Engineer: The target is a Na+-translocating membrane potential-generating system MpsC domain-containing protein from Bacillaceae, possibly just one domain of it: MEPISKKKIATLYTQISQEIFNVGVNTQKIDIIDNKILILAQSKRMPALEALSEEYRELVMSLDAALSTKYKKMLKQKVELLFDIQVTSLFRDYDPVTENSCTVICFK

The starting binder is this nanobody: QLQLVESGGGLVQAGGSMRLSCAASRNIRPYVLGWHRQAPGKQRELVAKIEGSVASYADSVKGRFTISRDNTKNTVYLQMNSLKVEDTAVYYCAAVNLETFDSYWGQGTQVTVSS

Predicted structure:
């Protein structure tokens, strides 16, 4: 069983970001607070979503929601396989204006 | 690169037992291996995992399910005893490489527990 490691969480987060969004992660900060893993990261907006955001706002919003859902599922599955934790909740949001994301993994 | 194929699912009465197998296309030693399940209308959940010889289980199956691996046959097993109707789900074999964190999934096998 692997202990929770900020370095391994960072590697995993970056791998999933590359897989789903095809973009890297410029910076990230990971904190473990009680039974929560907080991931604050900066990464570029996907160019395709950026290009469509004004004219196709509702479609882009739906795509953002679907991508977030897929990201959370992949992260939960990999974290539970790699570490001795059970994820109880997972939250994620991305701010395209500042290109910052926040992800919180609640676990037991 | 790693292919996983589940087998052994089917219909079983509550209280019964069933053993699932997951055959891998290559050496499984570098991986954490696990079984997930997905019941209708539910999210997929981790049921059991094994890293080397160390196994861990979801609370809902502790004492009833046993995960094991045979590295010479590149196969991982899930022995399910004292089955309950709520264990009805599609069961998926999963693997995560310990160095690269690449993950692999089988296509699933249906387990149905009748009352």
């Amino acid at each position: 069983m692997e202990p929770i490691s900020k370095k391994k969480i960072a590697t995993l987060y970056t791998q999933i970001s590359q897989e789903i969004f095809n973009v890297g992660v410029n910076t990230q900060k990971i904190d473990i607070i009680d039974n929560k893993i907080l991931i604050l990261a900066q990464s570029k907006r996907m160019p395709a979503l950026e290009a469509l955001s004004e004219e196709y706002r509702e479609l882009v919003m739906s795509l953002d929601a679907a991508l977030s859902t897929k990201y959370k599922k992949m992260l939960k599955q990999k974290v539970e396989l790699l570490f001795d934790i059970q994820v109880t909740s997972l939250f994620r949001d991305y701010d395209p204006v500042t290109e910052n994301s926040c992800t919180v993994i609640c676990f037991k | 690169q790693l292919q996983l194929v589940e087998s052994g699912g089917g219909l079983v009465q509550a209280g019964g037992s069933m053993r699932l197998s997951c055959a891998a296309s290559r050496n499984i030693r570098p991986y954490v291996l696990g079984w997930h399940r997905q019941a209708p209308g539910k999210q997929r959940e981790l049921v059991a995992k094994i890293e080397g010889s160390v196994a861990s289980y979801a609370d809902s199956v502790k004492g009833r399910f046993t995960i094991s691996r045979d590295n010479t046959k590149n196969t991982v097993y899930l022995q399910m005893n004292s089955l309950k109707v709520e264990d009805t789900a599609v069961y998926y074999c999963a693997a995560v490489n310990l160095e690269t964190f690449d993950s692999y999934w089988g296509q699933g096998t249906q387990v149905t527990v009748s009352s």

Where does it sit?

Analyst: On a mostly helical surface. With sequential rather than antibody numbering, binder V32, H36, K49 and V96 surround target L81, while binder F101 lies against target K8, T11, L12 and L82. Binder T100 and D102 hydrogen-bond to target Q15. All structures and binding effects here are computed, and none has been tested experimentally.

Engineer: What does V32→W do in the binder's CDR1?

Analyst: It underperforms the start in silico by a wide margin. Valine rests against target L81, whereas the tryptophan mutant cannot be placed reliably. The large ring probably lacks room.

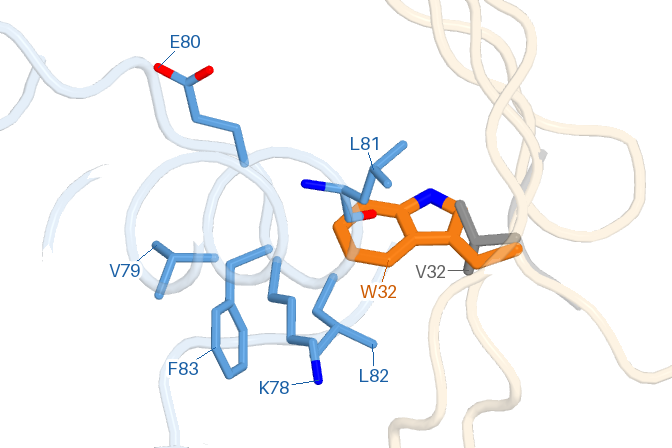
V32→W overlaid on the earlier pose near target residues K78 to F83, with the old side chain gray, the new one orange and the target blue. Dashes in these pictures mark polar contacts in a single prediction; the text follows the consensus of the predictions, so the two can differ.

Engineer: And T100→K + D102→Q?

Analyst: This mutant underperforms the start. The T100 backbone and D102, both in CDR3, originally hydrogen-bond to target Q15, and afterward the binding geometry is uncertain. Those bonds may be disturbed, but either mutation could be responsible.

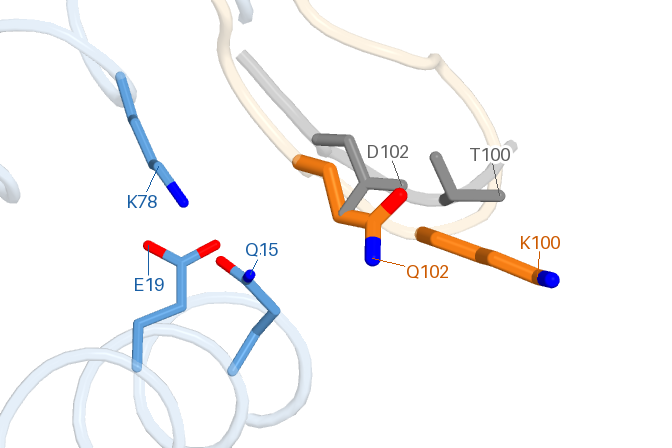
T100→K + D102→Q with target Q15, E19 and K78.

Engineer: How about E51→H + S103→Q?

Analyst: It underperforms badly. In the start, CDR2's E51 touches target M1 and bonds to its backbone, while CDR3's S103 grazes target K78. Histidine would remove a negative charge near target E2, but no benefit shows, and without a dependable pose the cause stays unclear.

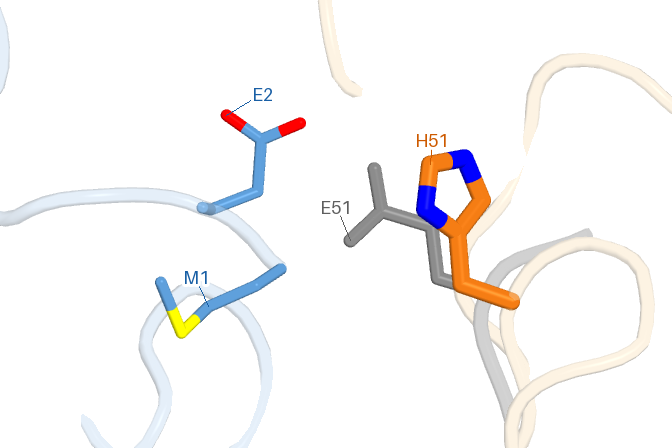
E51→H with target M1 and E2.

Engineer: What happens with V54→I?

Analyst: It comes out about level with the start and is not kept. Either side chain at this CDR2 position only brushes target M1, so the extra carbon seems to have little to act on.

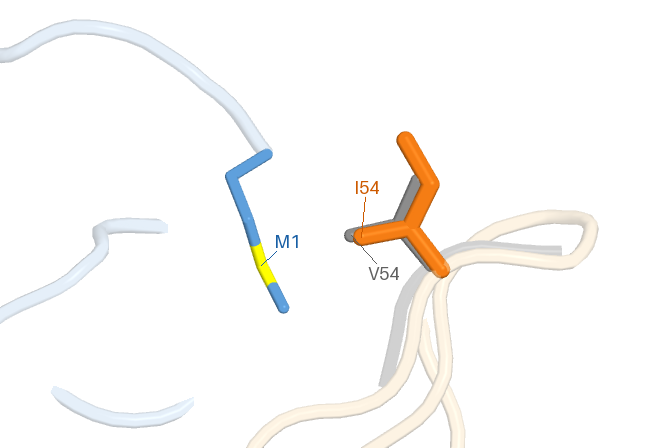
V54→I beside target M1.

Engineer: And L33→D + S103→G?

Analyst: The pair underperforms the start. Binder L33 has no consistent target contact, S103 only skims target K78, and the mutant's placement is unreliable. The contacts don't explain the loss, though a new charge or a flexible glycine might unsettle the nanobody itself.

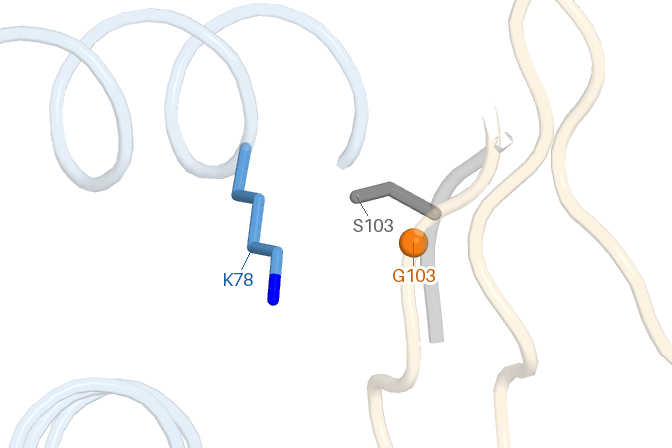
S103→G beside target K78.

Engineer: What about V32→L + L33→R?

Analyst: In silico it underperforms heavily, so the start remains the best design so far. No trustworthy arrangement replaces the one with V32 against target L81. As with tryptophan, position 32 may be overcrowded, but the arginine next door could also be at fault.

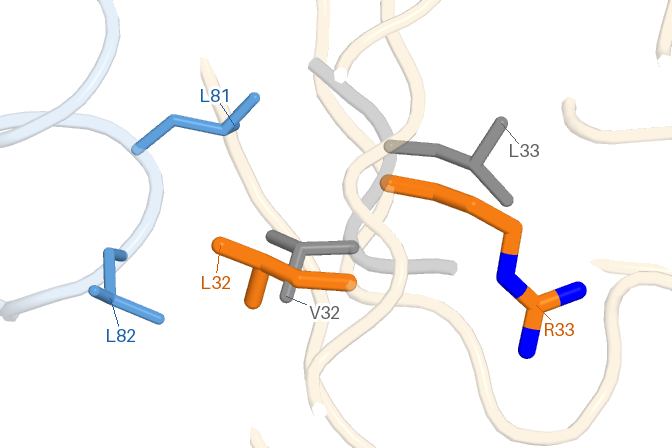
V32→L + L33→R with target L81 and L82.

Engineer: How does S103→I fare?

Analyst: It outperforms the start and becomes the best design so far. Where serine hardly reaches target K78, isoleucine nestles against both K78 and L81. A branched hydrophobic group plausibly suits the leucine and the greasy stem of the lysine.

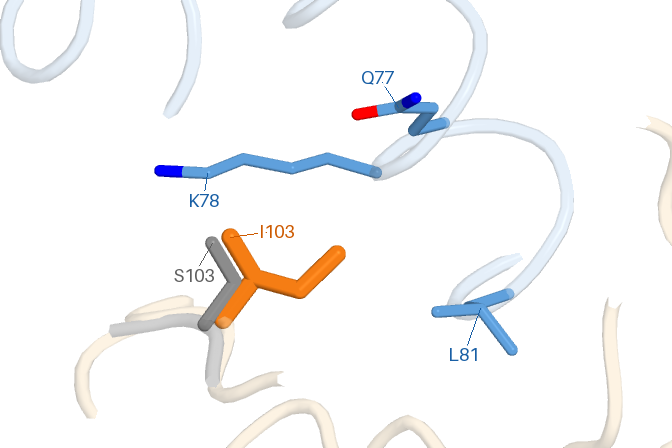
S103→I with target Q77, K78 and L81.

Engineer: With I103 carried forward, what does A94→W do?

Analyst: It greatly underperforms the best design so far. Alanine, at the base of CDR3, just reaches target L81, and with tryptophan no convincing complex emerges. A light contact apparently need not mean there is space for a large ring.

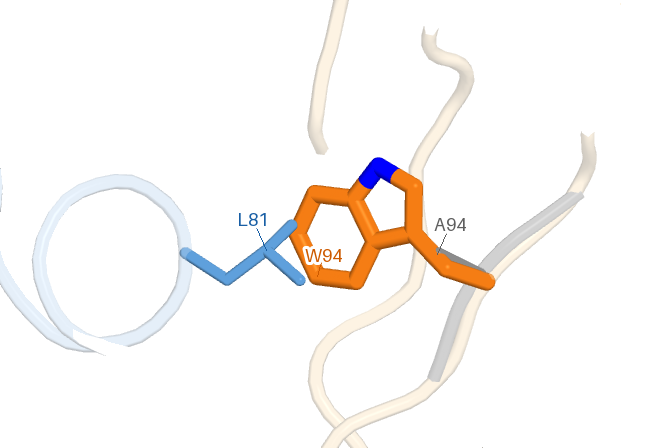
A94→W overlaid on the earlier pose beside target L81.

Engineer: And F101→T + D102→S?

Analyst: That mutant underperforms. Threonine retains target L12 and L82 and the backbone bond to K78, but gives up phenylalanine's packing against K8 and T11. Both new residues hydrogen-bond to target Q15. Polar bonds may be poor compensation for the ring's coverage, although the two mutations aren't separated.

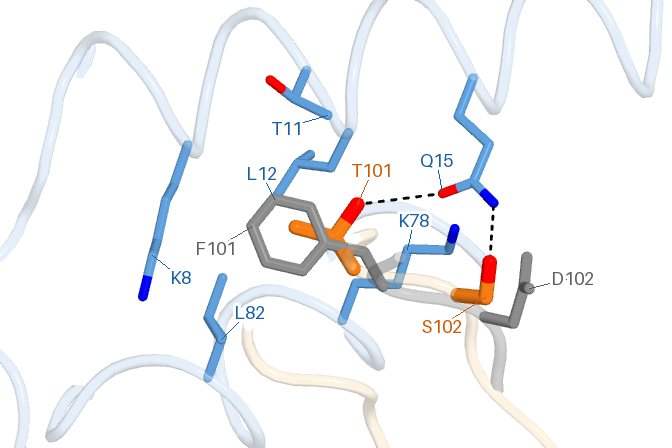
F101→T + D102→S with target K8, T11, L12, Q15, K78 and L82.

Engineer: What comes of K49→R + N97→S?

Analyst: It outperforms the best design so far in silico, and both mutations are kept. Lysine in CDR2 bonds to the backbone of target E80, L81 and F83. Arginine keeps the L81 bond and packing, and forms a salt bridge with target D84, which binder S56 now also hydrogen-bonds. Position 97 loses a faint contact with target L82. Around target L81, binder L46 gains contact while H36 and I103 lose it, and binder E51 is no longer close to the like-charged target E2. Engaging D84 is a plausible source of the gain, though arginine is not assessed alone.

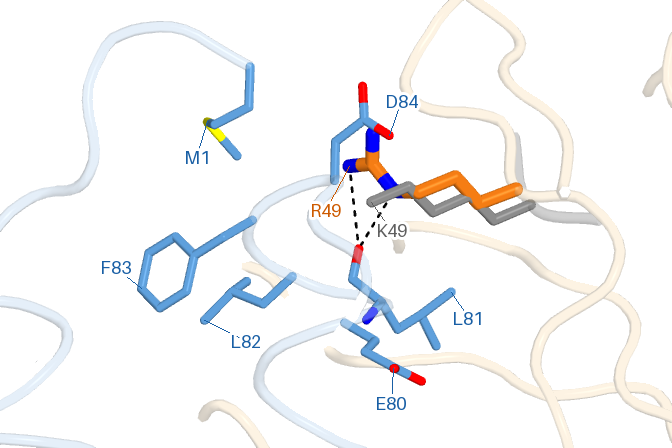
K49→R with target M1 and E80 through D84.

Engineer: From there, what about R49→K + D102→T?

Analyst: This one underperforms, so R49 and D102 stay. Lysine recovers its earlier backbone bonds, but the salt bridge and the S56 bond to target D84 disappear, and packing around target L81 reshuffles. Threonine still bonds to target Q15. That fits a role for D84 without ruling out a cost at position 102.

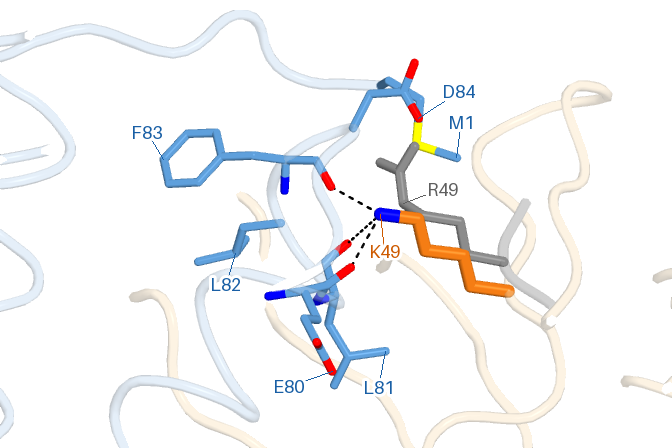
R49→K with target M1 and E80 through D84.

Engineer: How does F101→I compare?

Analyst: Isoleucine underperforms phenylalanine in silico. It still touches target K8, T11, L12 and L82, but the backbone bond to target K78 goes. Among other shifts, a salt bridge from binder D59 to target K108 is lost. Hydrophobicity alone seems insufficient, and the aromatic ring may help seat the loop.

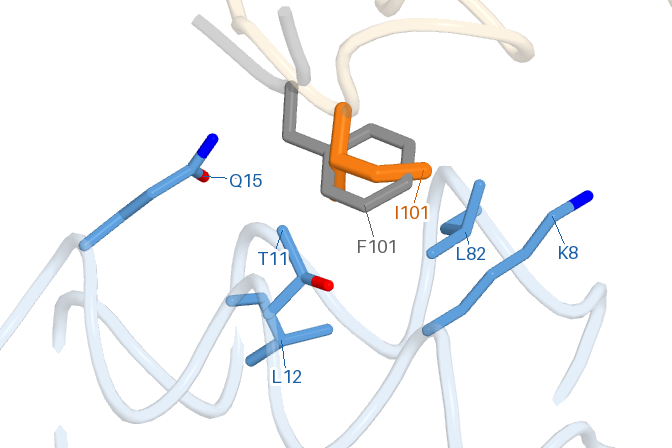
F101→I with target K8, T11, L12, Q15 and L82.

Engineer: And V96→G + L98→W?

Analyst: Together they outperform the best design so far and are carried forward. Leucine at 98 only grazes target L82, whereas tryptophan spreads across K8, L82 and F83. Glycine surrenders most of valine's contact with target L81 and L82, but binder V32 now reaches L82 and I103 regains L81. The T100 backbone bond to target Q15 is lost. Glycine may let CDR3 accommodate the broad ring, but the gain belongs to the pair.

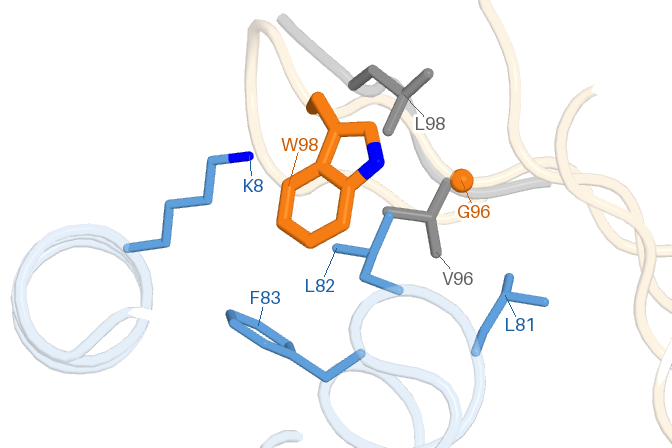
V96→G + L98→W with target K8, L81, L82 and F83.

Engineer: What does V54→K change?

Analyst: Performance is essentially unchanged, and valine stays. It has no lasting target contact in this design, and lysine merely brushes target D84. A positive charge near an acid seems to offer little without a real pairing.

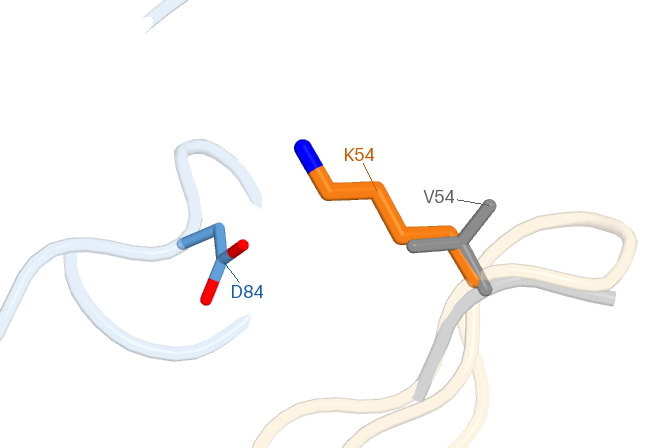
V54→K beside target D84.

Engineer: How about A58→S + S97→R?

Analyst: The mutant underperforms in silico. Before and after, position 58 skims target Q86 and position 97 skims target L82. Elsewhere, binder L46 loses target L81 while T100 regains its bond to target Q15. These shifts don't clearly explain the result.

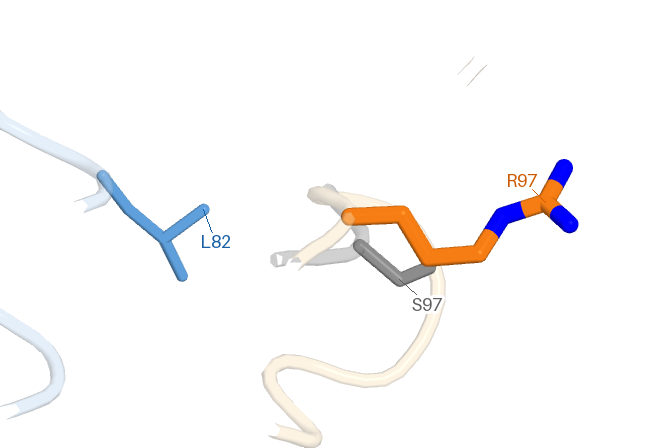
S97→R beside target L82.

Engineer: And A94→V + A95→S?

Analyst: It underperforms the best design so far. Valine turns a marginal contact with target L81 into real packing, while position 95 still hardly meets that leucine. Taken with the tryptophan mutant, this suggests position 94 prefers to stay small, though the serine may contribute.

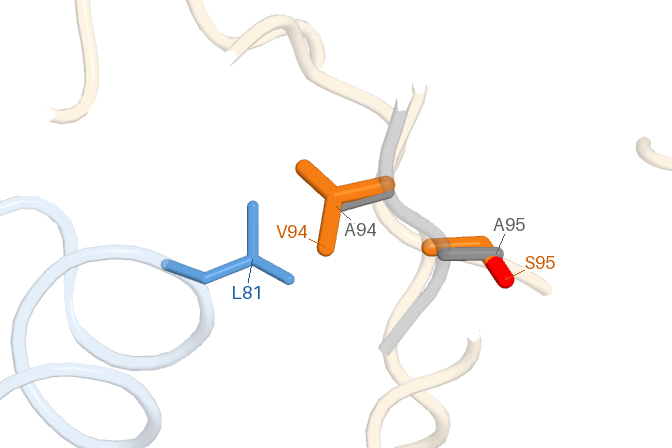
A94→V + A95→S beside target L81.

Engineer: Which design comes out best overall?

Analyst: The one carrying K49→R + V96→G + N97→S + L98→W + S103→I. It far outperforms the start in silico, and its interface is predicted with confidence: QLQLVESGGGLVQAGGSMRLSCAASRNIRPYVLGWHRQAPGKQRELVARIEGSVASYADSVKGRFTISRDNTKNTVYLQMNSLKVEDTAVYYCAAGSWETFDIYWGQGTQVTVSS

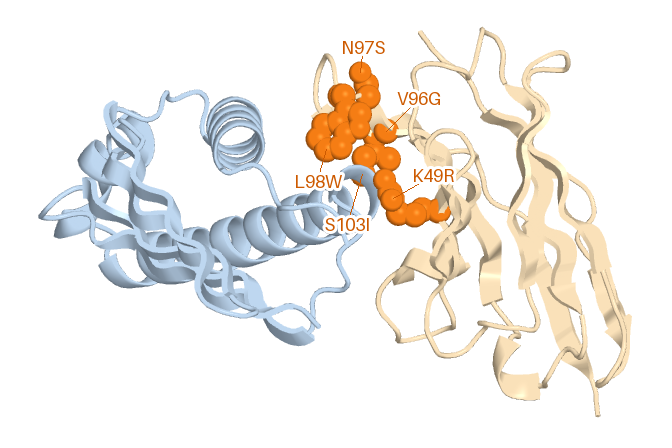
The whole final complex, with the target pale blue, the binder pale orange and side chains that differ from the start as orange spheres.

Engineer: So what does this target want from a binder?

Analyst: The predictions favor hydrophobic cover over target L81 and L82 and the neighboring helix. On the binder, that means a compact valine at 32, isoleucine at 103 against target Q77, K78 and L81, and phenylalanine at 101 across target K8, T11, L12 and L82. Tryptophan at 98, paired with glycine at 96, extends the cover to target F83. Framework L46 and W105 add packing alongside.

Around that patch, the favored design has arginine at 49 and serine at 56 engaging target D84, aspartate at 59 paired with target K108, and a hydrogen-bonding side chain at 102 for target Q15.

The predictions argue against extra bulk at binder positions 32 and 94, and against trading the ring at 101 for a smaller side chain. Charge at 33 is suspect too, though it appears only alongside other mutations. Position 54 seems to offer little either way.